Mutating a nanobody against a bacterial exonuclease domain-containing protein

The target was an exonuclease domain-containing protein from Alphaproteobacteria, and the sequence used may represent just one domain of it.

Target sequence: MARALEAMGGYRVIRKLVPPEISANPRPGFPRVGVIVDTETTGLNHRTDEVVEIGAVSFTFNEAGEFGDVIGIYGGLQQPSVSIPAAITKLTGITDDMVAGQSIDLRQLELVVGPADLIIAHNAGFDRPFCERLSGTFGAKAWPNVAFRSVRSIGAGRFYTTEWFRA

Starting nanobody (VHH, 120 residues): EVQLVESGGGLVQPGGSLRLSCTTSTSSGSVVIMGWYRQAPGKQRELVASIGAGGSTEYADSMKGRFTISRDNARNTVFLEMNNLTTEDTAVYYCNALVFLDGENGRNYWGQGTQVTVSS

Modelled complex:
């Protein structure tokens, strides 16, 4: 189905089809904030290539690694300075028409990311430099390089409770 | 490798104050959460306070209003300001850090502990 079309990012179709629900009243006892980010870009070089899409989901958790609630979501497209390469469009489904006139709303993105105690990305070595060029807010955050980069859904509390608190 | 270096413990009179500090050294790790636990003789180790890199805090109920946790992310240093101390605060205080080393799941690291004694 739609998940079988994912080649690299793992989250492209899921983000468009099934966004998580934001909790108006997060449960007490989950004082930590995490943010999952994923980017799509015009290429692999953070110095010369550009972000065309970012998704961010903020959630609460506790020191036992238990997932609390989703507390924020941002998704946005951005028109790059050059045409999106055909290979990138084939892989991501993002076309020049989709990004035309779009820009990432940095204020909204920063409201989601600002409270984070940690940021999780599919590949932090890839996503972090691109994010830091978008906003300095990302520069002060902890970006653990953790084993759950292969997880294909955002906001699944189970992968967080299992992955980052194993001894 | 991860090292935690604590300082600031000692002897203080009731009603007095102390400031503990702890620096986490790591060449490649992300220090996500830092905090303080304490253990009085004959008791279990208990949370005092913890703070995340984004500034989120947690305090044990009995410490609220008297203790303040803060951190300097650039130096990976956590501080505990302890005010209005009583003899019940006498314990060994342990620094704790949740650190994600490159390519690994997060692990908790502990300092060796620093003694705080509240006595006339």
């Amino acid at each position: 189905m739609a998940r079988a079309l994912e080649a690299m990012g793992g989250y492209r179709v899921i983000r468009k089809l099934v966004p998580p629900e934001i909790s108006a009243n997060p449960r007490p006892g989950f004082p930590r904030v995490g943010v999952i980010v994923d980017t799509e870009t015009t290429g692999l070089n953070h110095r010369t290539d550009e972000v065309v899409e970012i998704g961010a989901v903020s959630f609460t958790f506790n020191e036992a690694g238990e997932f609390g609630d989703v507390i924020g979501i941002y998704g946005g497209l951005q028109q790059p300075s050059v045409s999106i390469p055909a290979a990138i469009t084939k892989l991501t489904g993002i076309t020049d028409d989709m990004v035309a006139g779009q820009s990432i709303d940095l204020r909204q993105l920063e409201l989601v990311v600002g409270p984070a105690d940690l940021i999780i990305a599919h590949n932090a070595g890839f996503d972090r430099p691109f994010c830091e060029r978008l906003s300095g807010t990302f520069g002060a955050k902890a970006w653990p390089n953790v084993a759950f980069r292969s997880v294909r859904s955002i906001g699944a509390g189970r992968f967080y409770t299992t992955e980052w608190f194993r001894a | 490798e991860v090292q935690l270096v604590e300082s600031g413990g000692g002897l203080v009179q009731p009603g007095g104050s102390l400031r503990l500090s702890c620096t986490t050294s790591t060449s490649s790790g992300s220090v996500v959460i830092m905090g303080w636990y304490r253990q009085a003789p004959g008791k279990q180790r208990e949370l005092v306070a913890s703070i995340g890199a984004g500034g989120s805090t947690e305090y044990a109920d009995s410490m609220k209003g008297r203790f303040t946790i803060s951190r300097d992310n650039a130096r990976n240093t956590v501080f505990l300001e302890m005010n209005n101390l009583t003899t019940e605060d006498t314990a060994v205080y342990y620094c704790n850090a949740l650190v994600f080393l490159d390519g690994e799941n997060g692990r908790n690291y502990w300092g060796q502990g620093t003694q705080v004694t509240v006595s006339s």

The target site considered here spanned the strand residues Arg32, Phe61 and Leu118, several neighboring loops, and the helical residue Trp164. Numbering runs sequentially along each chain and follows no antibody scheme. All structures were computed, so every effect on binding is a prediction rather than a measurement.

The first step was G52T, in the binder's CDR2 loop. The starting design had no reliable placement on the target, so no contacts could be assigned to Gly52 or any other binder residue. Predicted affinity was lower with threonine, and the placement stayed uncertain.

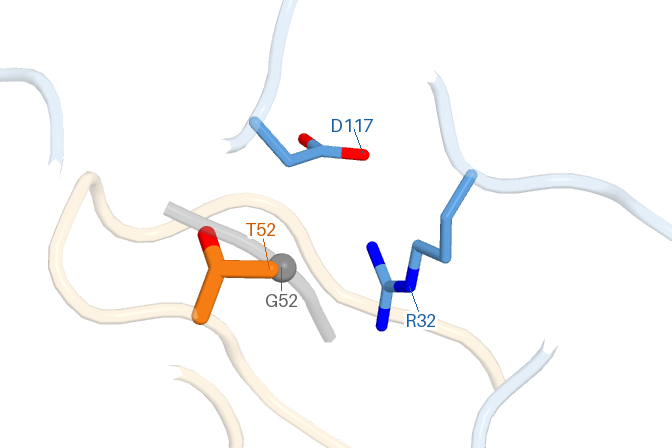
G52T is shown near target Arg32 and Asp117, with the old residue in gray, the new one in orange and target residues in blue. Each close-up shows one of several predicted models, with close polar atoms joined by dashes; the text counts only contacts that most of the models share.

Again from the starting design, E104L exchanged an acidic CDR3 side chain for a hydrophobic one. The mutation was expected to hurt. Leucine found no dependable partner, leaving no contacts to explain the decline.

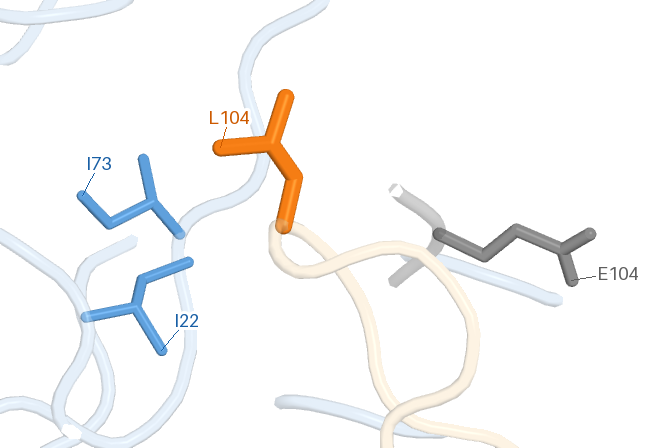
E104L is shown with target Ile22 and Ile73, the old binder laid onto the new pose.

G52Y put a large aromatic ring in place of the CDR2 glycine. This variant was a poorer predicted binder than the start and also lacked a settled position. Like threonine, tyrosine may have restricted a backbone that needed glycine's freedom.

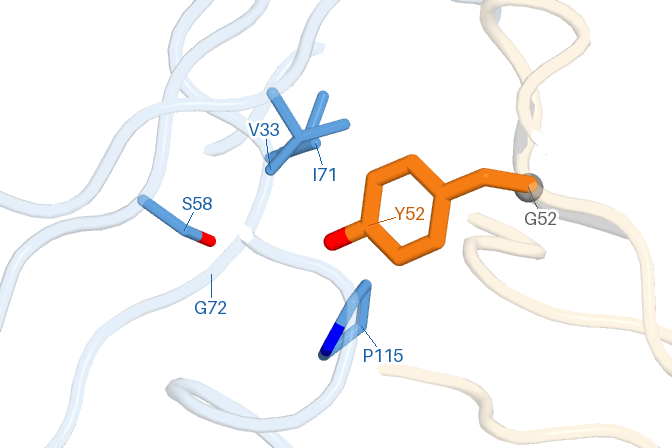
G52Y is shown with target Val33, Ile71 and Pro115, the old binder laid onto the new pose.

In CDR3, F100L traded an aromatic ring for a smaller aliphatic side chain. Predicted affinity fell below that of the start, with no trustworthy interface to show why.

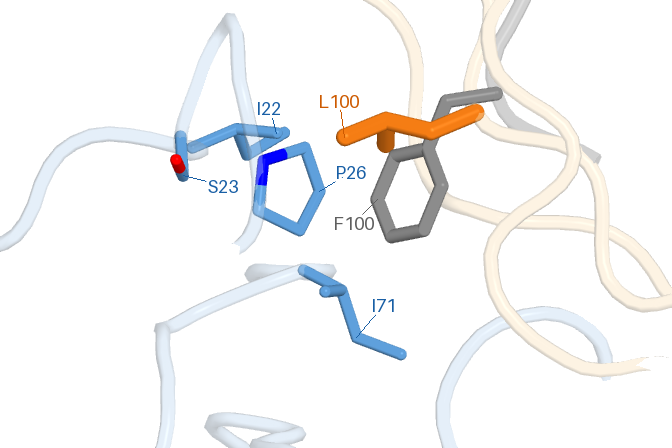
F100L is shown with target Ile22, Pro26 and Ile71, the old binder laid onto the new pose.

E104S replaced the CDR3 glutamate with a small polar residue. It was expected to hurt, and no clear binding mode emerged. Both leucine and serine removed a negative charge, which may have mattered, though no contact supported that idea.

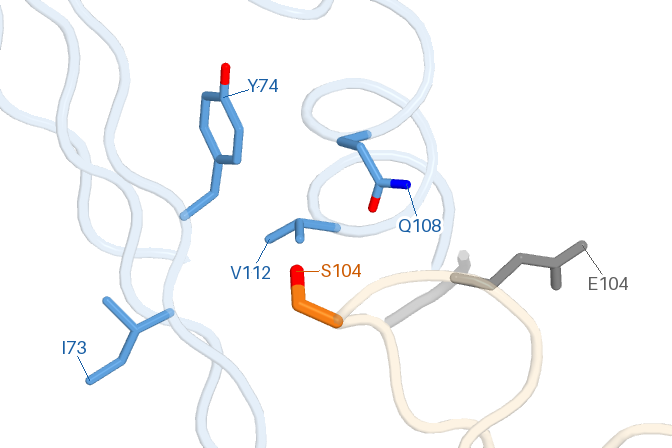
E104S is shown with target Ile73, Tyr74 and Gln108, the old binder laid onto the new pose.

Nearby, D102G removed another acidic side chain from CDR3. The result was a poorer predicted binder than the start, still without a defined interface. Glycine may have made the loop too mobile.

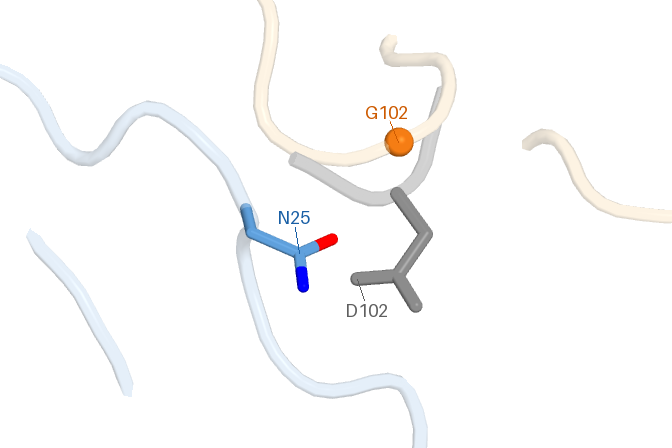
D102G is shown with target Asn25, the old binder laid onto the new pose.

I33Y swapped a branched CDR1 side chain for a larger aromatic one. Predicted affinity was lower, and the placement was too uncertain to suggest a cause. The starting sequence remained the best design so far.

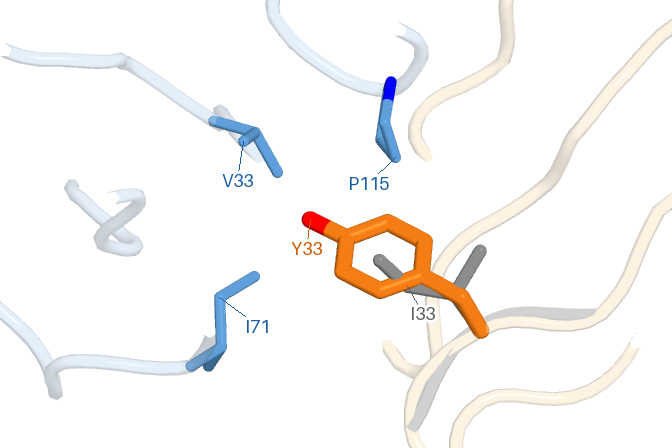
I33Y is shown with target Val33, Ile71 and Pro115, the old binder laid onto the new pose.

A53V added two methyl groups to a CDR2 alanine that had no assignable partner. Predicted affinity was far higher, and this became the best design so far. The nanobody now adopted a well-defined pose, in which its Val53 rested against target Asp117, Lys141 and Ala142 and made a backbone hydrogen bond to Asp117. Valine probably filled space beside the alanine and the nonpolar stem of the lysine, and its branching may have steadied CDR2.

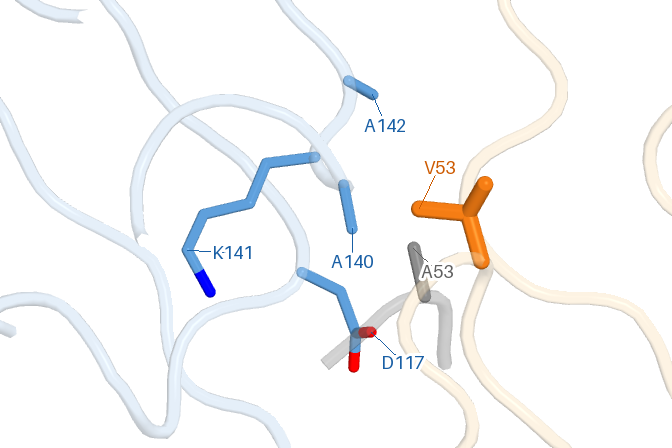
A53V is shown with target Asp117, Ala140, Lys141 and Ala142.

With Val53 carried forward, the next step was D102L. The binder's Asp102 had formed a hydrogen bond with target Asn145. The mutation was expected to hurt greatly, and the defined pose disappeared. Leucine has a similar shape to aspartate, but its side chain cannot hydrogen-bond, so CDR3 likely lost a polar anchor.

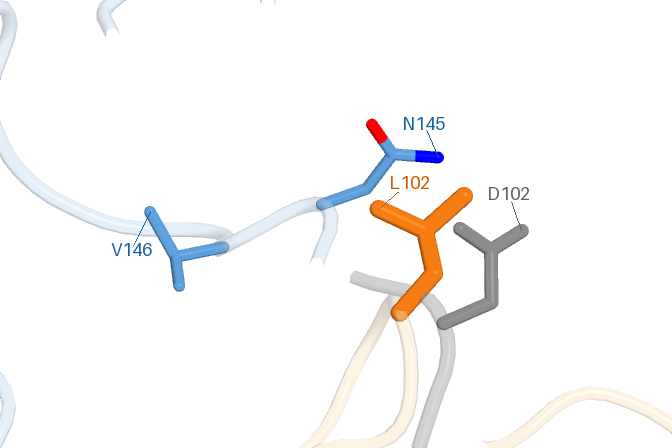
D102L is shown with target Asn145 and Val146, the variant laid onto the earlier pose.

F100L was then made in the Val53 design, where the binder's Phe100 lay against target Leu118, Pro144 and Val146. The variant was a far poorer predicted binder and could no longer be placed reliably. Leucine, though hydrophobic, probably covered this nonpolar patch less fully than the broad ring had.

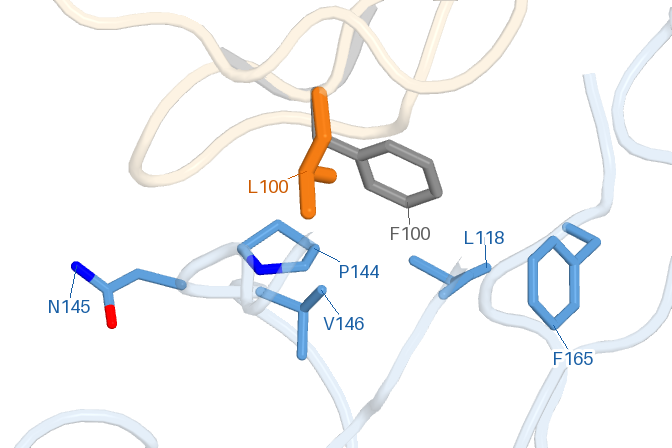
F100L is shown with target Leu118, Pro144 and Val146, the variant laid onto the earlier pose.

F100I offered the same patch isoleucine in place of the ring. Predicted affinity dropped sharply, and the pose became uncertain. Two aliphatic replacements had now fared alike, suggesting that the size and flatness of phenylalanine mattered beyond its hydrophobicity.

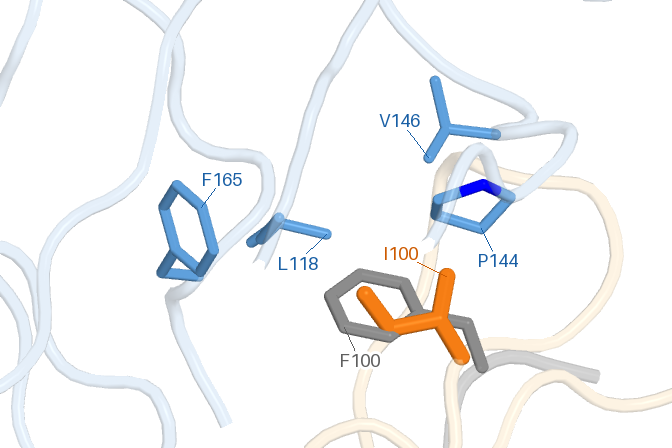
F100I is shown with target Leu118, Pro144, Val146 and Phe165, the variant laid onto the earlier pose.

I33R introduced a long, positively charged side chain where the binder's Ile33 had nestled against target Arg32 and Phe61. This made a much poorer predicted binder with no dependable interface. The new arginine may have been repelled by target Arg32 while also giving up a snug nonpolar fit.

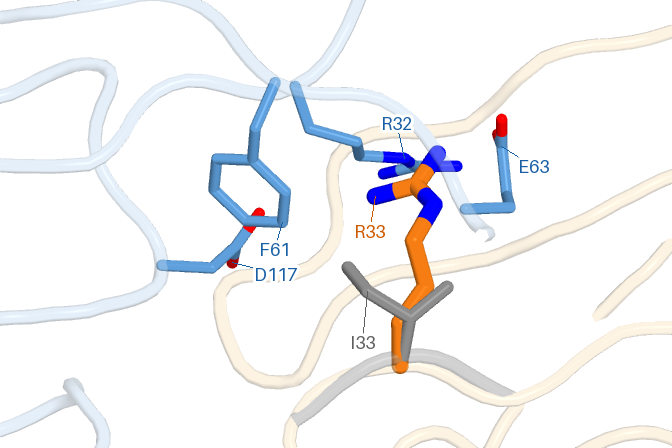
I33R is shown with target Arg32, Phe61, Glu63 and Asp117, the variant laid onto the earlier pose.

I33N replaced that same isoleucine, beside target Arg32 and Phe61, with a neutral amide. It was expected to hurt badly, and the binder again lost its defined position. Repulsion could not explain this case, so the likelier common cause was the loss of a compact hydrophobic group.

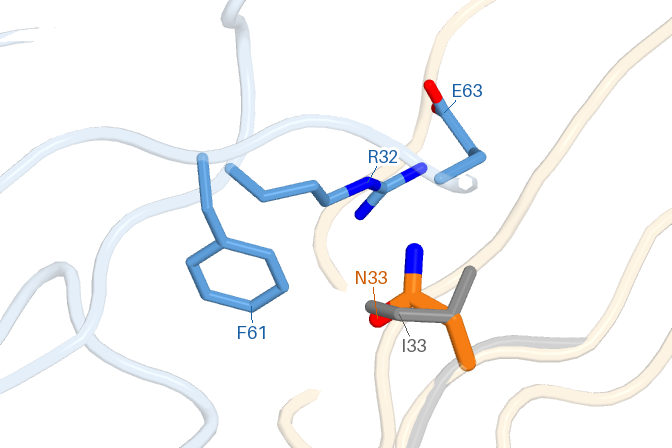
I33N is shown with target Arg32, Phe61 and Glu63, the variant laid onto the earlier pose.

E58Q removed the charge from a CDR2 glutamate that leaned on target Pro31, while preserving its shape. The mutation was expected to help, and it joined A53V in the best design so far. Gln58 kept the proline contact, and in CDR3 the binder's Asn105 gained a hydrogen bond to the backbone of target Trp164. A neutral amide may sit more comfortably near target Glu63, although the local contacts did not explain the new CDR3 bond.

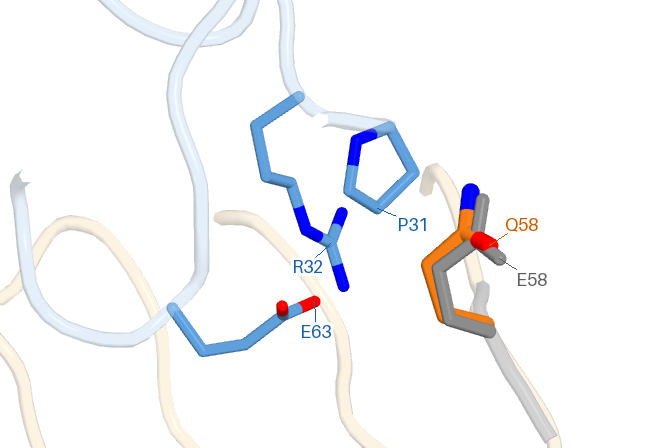
E58Q is shown with target Pro31, Arg32 and Glu63.

In this double mutant, T57Y enlarged a CDR2 threonine that only grazed target Arg32. Predicted affinity was far lower. Tyrosine found no lasting partner, and the binder shifted, separating its Ile33 from target Phe61 and breaking the hydrogen bonds between its Ser50 and target Arg32. The ring was probably too bulky for the earlier arrangement, a reminder that light contact need not mean spare room.

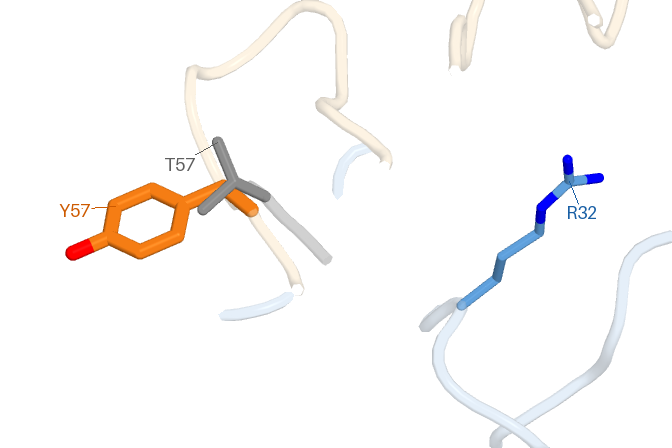
T57Y is shown with target Arg32.

S50Y altered a CDR2 serine that had hydrogen-bonded to target Arg32 and Glu63 and sat closely against the latter. The variant was a far poorer predicted binder than the double mutant, with no clear pose. Tyrosine retains a hydroxyl but holds it much farther from the backbone, which likely disrupted this tight polar network.

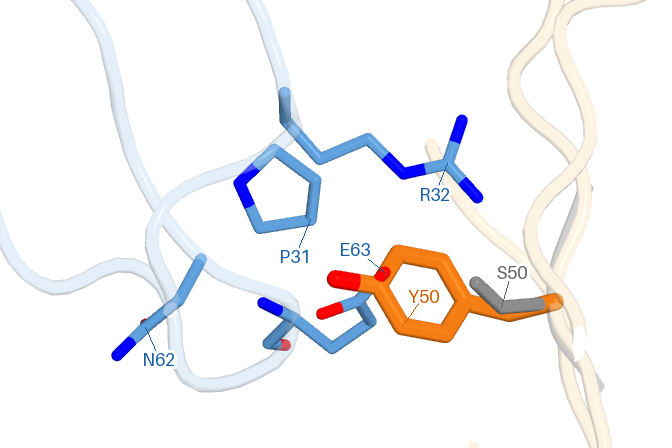
S50Y is shown with target Pro31, Arg32, Asn62 and Glu63, the variant laid onto the earlier pose.

G52P placed a rigid ring where the binder's Gly52 had just brushed target Arg32 and Asp117. Compared with the double mutant, it was expected to hurt severely. Proline pressed against both residues, and binder Val32 gained contact with target Pro144. However, binder Ser50 lost its packing against target Glu63, as did binder Val53 against target Asp117 and Lys141. Proline apparently won its contacts at its neighbors' expense, consistent with a need for glycine's small size or flexibility.

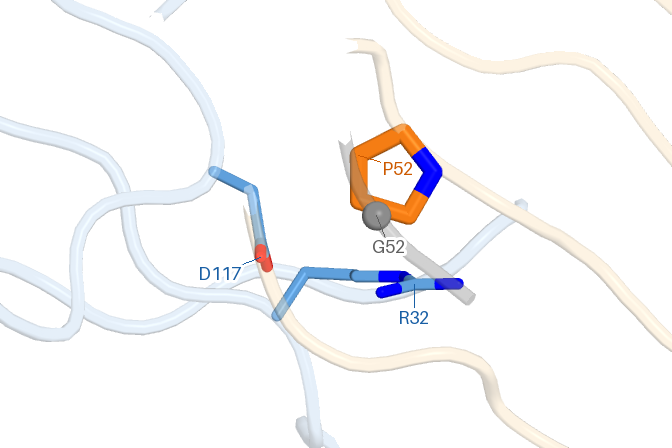
G52P is shown with target Arg32 and Asp117.

The best design overall carried A53V and E58Q. It had a confidently modeled interface and was a far better predicted binder than the start.

Final sequence: EVQLVESGGGLVQPGGSLRLSCTTSTSSGSVVIMGWYRQAPGKQRELVASIGVGGSTQYADSMKGRFTISRDNARNTVFLEMNNLTTEDTAVYYCNALVFLDGENGRNYWGQGTQVTVSS

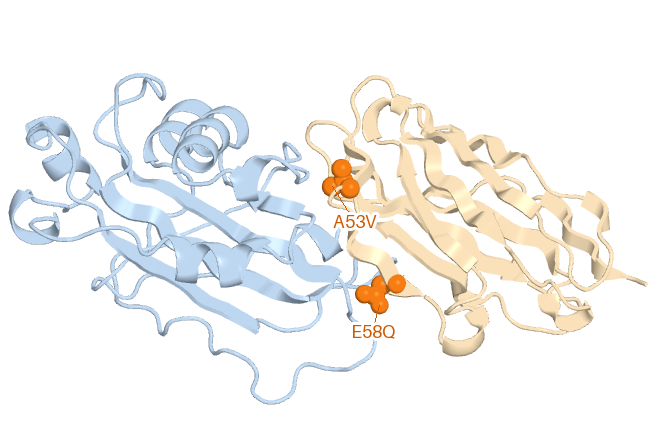
The final complex is shown with the target in pale blue, the binder in pale orange and the side chains changed by A53V and E58Q as orange spheres.

The predictions favored a binder that met this target with all three CDR loops. In CDR2, they favored valine at position 53 against target Asp117, Lys141 and Ala142, and neutral glutamine at 58 beside target Pro31. Small residues surrounded these, with glycine at 52 and with Ser50, Gly54 and Ser56 sharing the hydrogen bonds to target Arg32, Glu63 and Asp117. In CDR1, the preference was for a compact hydrophobic residue at 33 against target Arg32 and Phe61. In CDR3, it was for an aromatic ring at 100, which in the final model met target Leu118, Pro144, Val146 and Trp164, and for aspartate at 102 to hydrogen-bond with target Asn145. Other contacting binder residues, including Val32, Gly54, Ser56, Leu98 and Asn105, were never mutated, so their preferences remained untested. The predictions argued against bulk at binder positions 50 and 57, larger or stiffer residues at 52, polar residues at 33, aliphatic substitutes at 100 and loss of the polar side chain at 102.